# Minibinder variants against a Gluconobacter wancherniae TonB C-terminal domain-containing protein

The binder covered an exposed strand edge, the largely nonpolar helix face beside it and a nearby loop on a TonB C-terminal domain-containing protein from Gluconobacter wancherniae. All structures and effects on binding came from a computer model, and none was measured.

Target sequence: MLLRRTFAFLVMSMFLSAGSAYCAPIVATLDEHHRTRLFFPPAEAVARQDGSAHLACNISEAGTATKCNVTKSSAPDFGLAALQMVMTSHFLPAYDNGKPVASTWEETINFHLFHAPSTMPLLDHSHTIKPRYPLEALRNGTQGSFHVTCTVSIAGAARDCVASDGPDTLRQATLAYFTLARYLPALQNGEPVEAQFHGTLNWSTGKEENNGFE

Starting minibinder, 66 residues: QIDKETNHYMFPSELFQEMKELSRNLKGKKGIYKLKVKAGNEKFTLKYTIKRKKDGKWQLTMERID

The binder's third strand paired with target T66, C68 and V70 through backbone hydrogen bonds. Its second strand met target M87, T88 and H90, and its first helix lay across target F39, L80 and their neighbours. Each candidate was made from the baseline, the best design up to that point, and compared with it.

## R to F at position 64

Binder R64, in the third strand, rested against target T64 and T66 and shared a backbone hydrogen bond with T66. Phenylalanine here was predicted to impair binding severely. It kept those contacts, although the binder shifted on the target. An aromatic ring may suit these small polar neighbours less well than a flexible, charged chain.

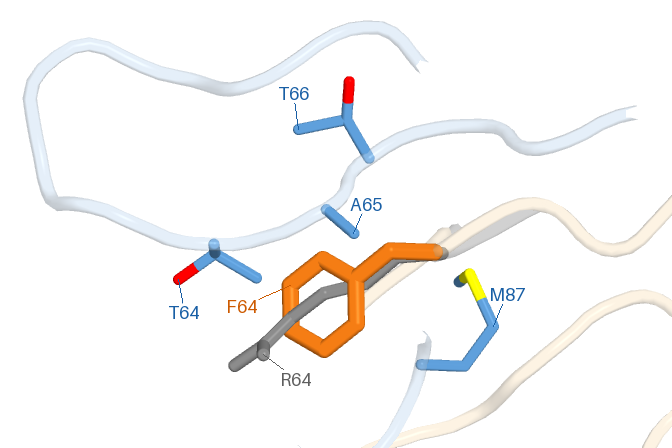
R to F at position 64 near target T64, T66 and M87, with the old binder laid onto the new pose, the old side chain gray, the new one orange and target residues blue. Dashes in these pictures mark polar contacts in a single prediction; the text goes by what most predictions agree on, which may be fewer bonds.

## F to L at position 11 and L to F at position 15

The binder's loop residue F11 had no consistent partner, while L15 in the first helix touched target Q84. The pair underperformed in silico. F15 reached target Q84 and T88, but binder P12, M19 and K20 lost contact with target T88, L83 and L80, respectively. The larger ring may have disturbed the helix's seating, though neither edit was tested alone.

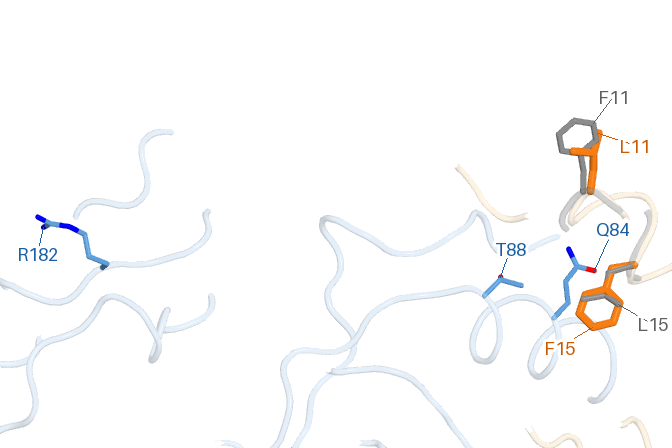
F to L at position 11 and L to F at position 15, with target Q84, T88 and R182.

## P to S at position 12 and Y to G at position 48

Binder P12, in the first helix, sat against target T36 and T88, and Y48 in the second strand grazed target L80. By the model, this candidate was far less likely to bind. Neither new residue held a contact, and the binder moved. Losing proline's rigid ring or placing flexible glycine in a strand could each have been responsible.

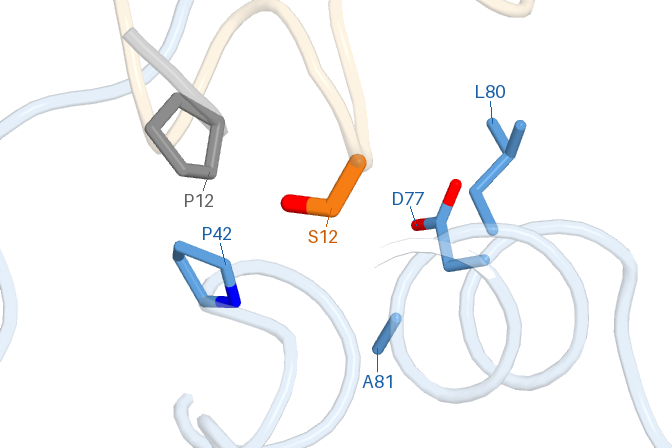
P to S at position 12, with the old binder overlaid on the new pose and target P42, D77, L80 and A81 shown.

## F to I at position 16

From the binder's first helix, F16 lay among target F39, P41, P42, D77, L80 and A81. Isoleucine was predicted to be tolerated, with too little change to replace the baseline. I16 touched target R37, F39 and Q84 in a shifted pose, and binder M19 and K20 also reached target F39. This repacking may have offset the loss of the ring.

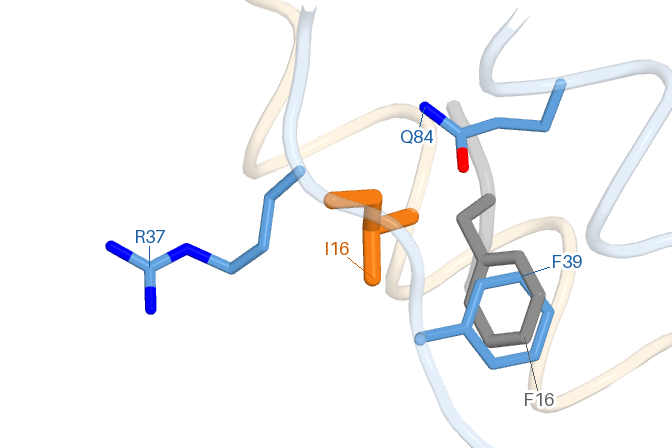
F to I at position 16 beside target R37, F39 and Q84, with the old binder overlaid on the new pose.

## L to K at position 46

Binder L46, in the second strand, made a nonpolar contact with target M87. The edit was predicted to be highly damaging. K46 only brushed target T88, the pose changed, and binder E42 and F44 lost their respective contacts with target H90 and T88. A charged group probably fitted poorly against methionine, displacing the neighbouring strand residues too.

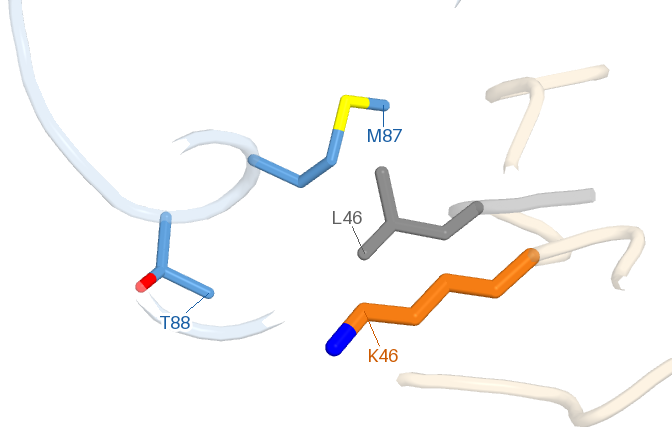
L to K at position 46, with target M87 and T88.

## W to L at position 58

W58, in the binder's third strand, made no lasting contact with the target. The leucine candidate outperformed the baseline in silico and took its place. L58 had no stable partner either, so its contacts did not explain the gain. The binder did settle differently, perhaps because the smaller side chain allowed it.

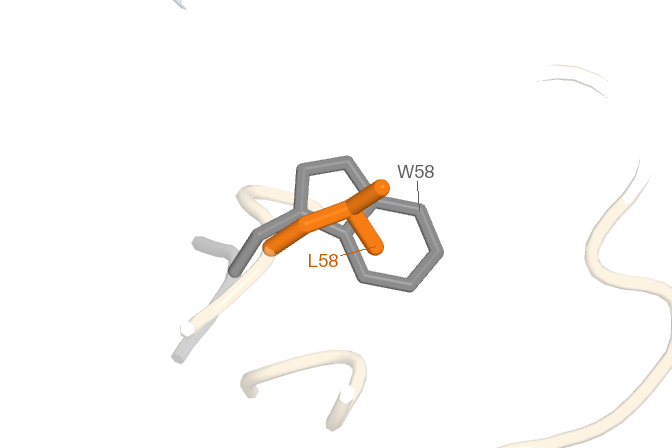
W to L at position 58, with the old binder overlaid on the new pose and no target residue near enough to draw.

## P to T at position 12 and F to I at position 16

In the new baseline, binder P12 touched target T36, Q84 and T88, and binder F16 touched target F39, P41, L80 and A81. Together the edits were predicted to impair binding greatly. The binder repositioned, with T12 meeting target F39 and hydrogen bonding to Q84, and I16 lying against target D77 and L80. Since isoleucine alone had been tolerated, proline's removal was the likelier cause, although that comparison came from an earlier baseline.

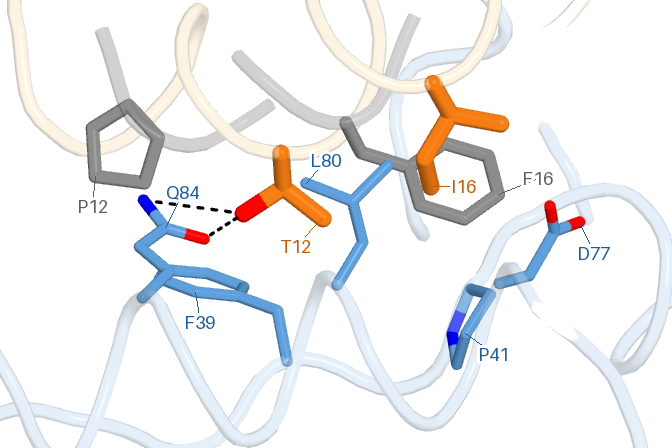
P to T at position 12 and F to I at position 16 near target F39, D77, L80 and Q84, with the old binder overlaid on the new pose.

## F to V at position 11 and T to I at position 61

Binder F11 now skimmed target H198, G199 and T200, while T61 in the third strand leaned on target K67. The model rated this candidate less likely to bind. V11 held no contact, and I61 touched target K67 and N69. Those polar neighbours may favor threonine's hydroxyl over a wholly nonpolar side chain, but the loop edit could also have contributed.

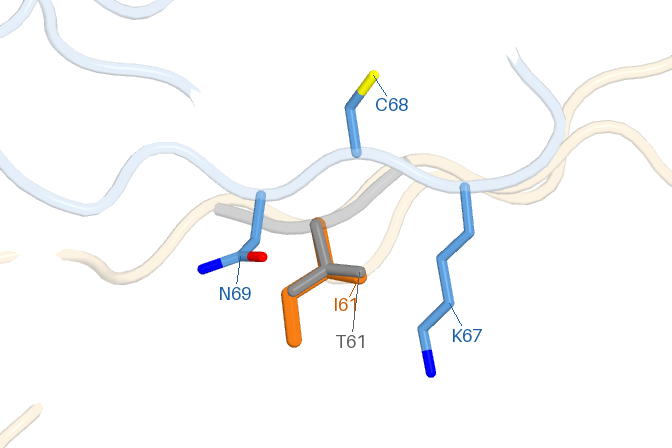
T to I at position 61, alongside target K67, C68 and N69.

## R to F at position 64, with L58 present

Binder R64 still lay against target T64 and T66, with its backbone bonded to T66. Phenylalanine underperformed by a wide margin in silico. The model could not place this candidate reliably, which left no contacts to interpret.

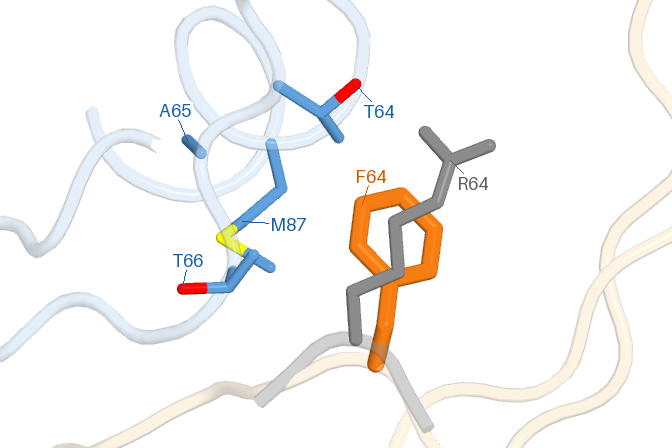
R to F at position 64, with target T64, A65, T66 and M87.

## F to P at position 11 and K to L at position 20

Binder F11 lightly touched target H198 through T200. K20, in the first helix, contacted target L80 and formed a salt bridge with target D77. The combination was predicted to be advantageous, and both edits entered the baseline. P11 had no regular partner, L20 packed against target P42, D77 and L80, and binder M19 gained target Q84. Nonpolar packing may have outweighed the lost salt bridge, or proline may have stiffened the loop; the two effects were not separated.

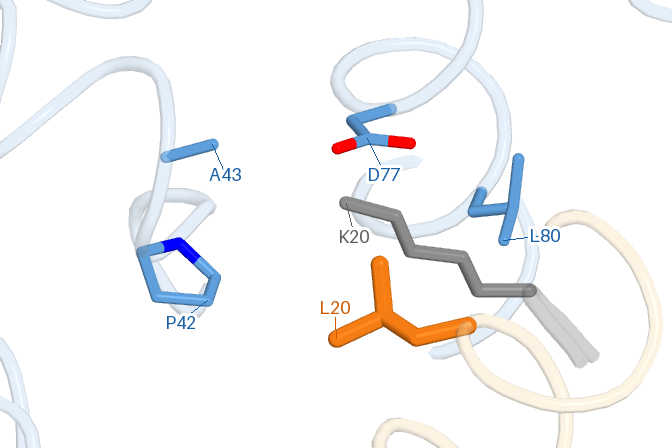
K to L at position 20, among target P42, A43, D77 and L80.

## R to Y at position 64

This edit replaced the binder arginine that adjoined target T64 and T66 at the end of the strand pairing. With tyrosine, the binder was much less likely to bind, by the model. Y64 kept the backbone bond to target T66, touched target T64, A65 and M87, and hydrogen bonded to the M87 backbone, while binder P12 lost target T36. These contacts did not readily explain so large a drop, but as with phenylalanine, a rigid ring seemed a poor substitute for arginine.

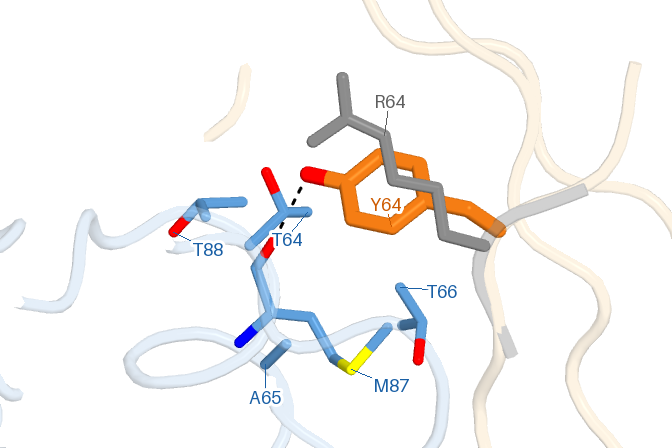
R to Y at position 64, near target T64, A65, T66 and M87.

## Y to L at position 48

Y48, in the binder's second strand, made only glancing contact with target L80 and L83. Leucine was predicted to improve binding and was carried forward. Its own contacts were just as light, but binder L58 and L60 now reached target P76, while binder L20 lost target L80. A smaller nonpolar side chain may have let the third strand settle closer to the target helix.

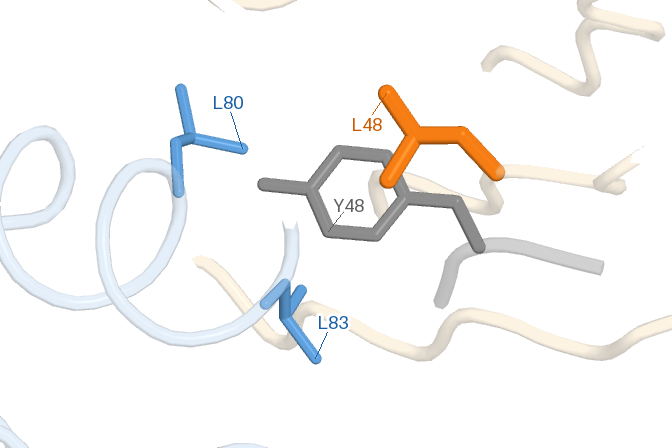
Y to L at position 48, facing target L80 and L83.

## S to V at position 13

Binder S13, in the first helix, touched target F39. Valine performed about as well in silico, and the baseline stood. V13 kept that contact and added target M120, but the extra nonpolar surface was apparently too small to matter.

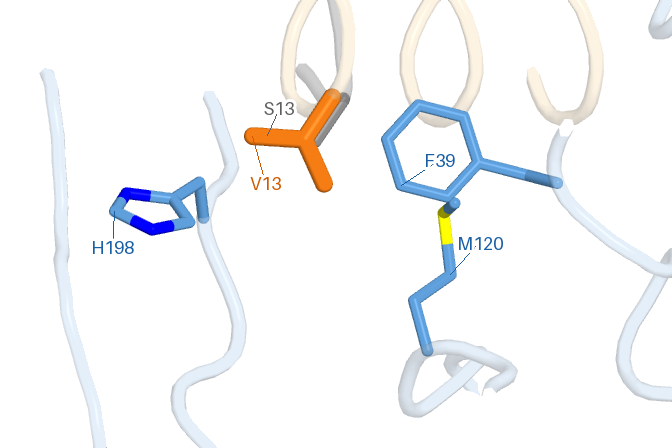
S to V at position 13, with target F39, M120 and H198.

## S to L at position 23

Farther along the binder helix, S23 just reached target L80. Predicted binding was essentially unchanged by leucine, and the edit was not kept. L23 packed more fully against target L80, which suggested that further covering this already well-contacted residue offered little.

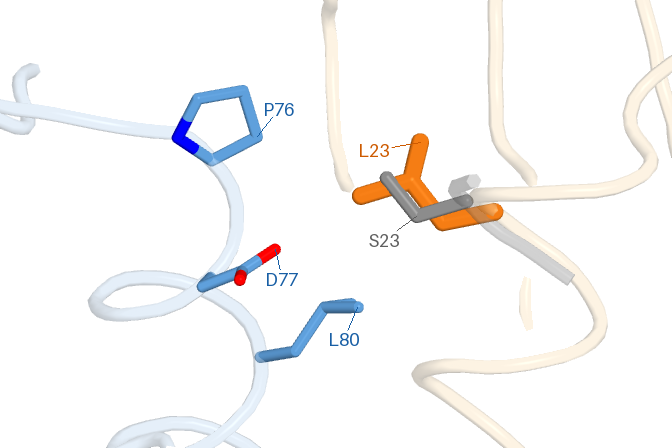
S to L at position 23, near target P76, D77 and L80.

## N to A at position 7 and M to L at position 19

The binder's loop residue N7 had no persistent contact, and M19 in the first helix rested on target L80 and Q84. The pair was predicted to be tolerated but did not displace the baseline. A7 remained without a partner and L19 kept both contacts, though binder L60 lost target P76. Leucine probably supplied much the same nonpolar bulk as methionine.

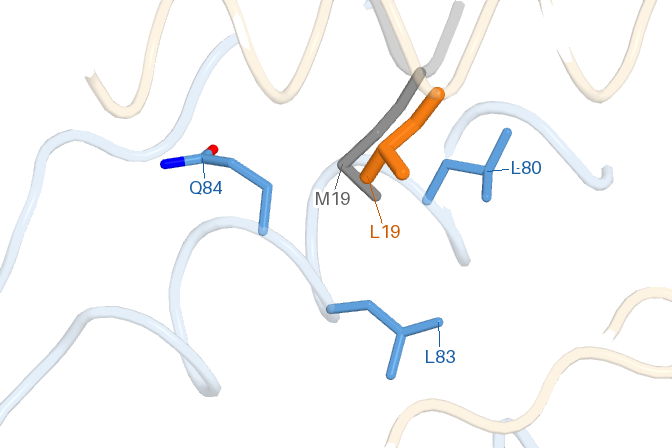
M to L at position 19, against target L80, L83 and Q84.

## The design with P11, L20, L48 and L58

The best design overall combined W to L at position 58, F to P at position 11, K to L at position 20 and Y to L at position 48. It far outperformed the start in silico, and its interface was modelled with confidence.

Final sequence: QIDKETNHYMPPSELFQEMLELSRNLKGKKGIYKLKVKAGNEKFTLKLTIKRKKDGKLQLTMERID

It also engaged another part of the target through unedited residues. Binder H8 hydrogen bonded to target H147, binder Q17 to the backbone of target P121 and H198, and binder R24 to target H125.

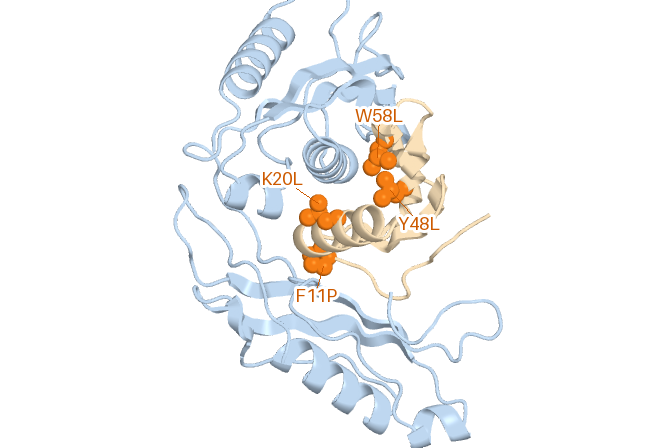
The final complex, with the target pale blue, the binder pale orange and side chains that differ from the start as orange spheres.

## What the predictions favored

The favored designs paired binder positions 60, 62 and 64 with the backbone of target V70, C68 and T66, and covered the adjoining helix and loop with nonpolar side chains. These included binder L46 on target M87, binder P12 on target T36, and binder F16 and M19 around target L80. Isoleucine was tolerated at position 16 when introduced alone, and leucine appeared acceptable at 19.

The predictions preferred leucine to large aromatics at binder positions 48 and 58, and favored L20 together with P11. Added nonpolar bulk at 13 or 23 made little difference. They argued most clearly against replacing binder R64 with an aromatic ring or L46 with lysine. Paired edits also suggested, less certainly, keeping proline at 12, leucine at 15 and threonine at 61.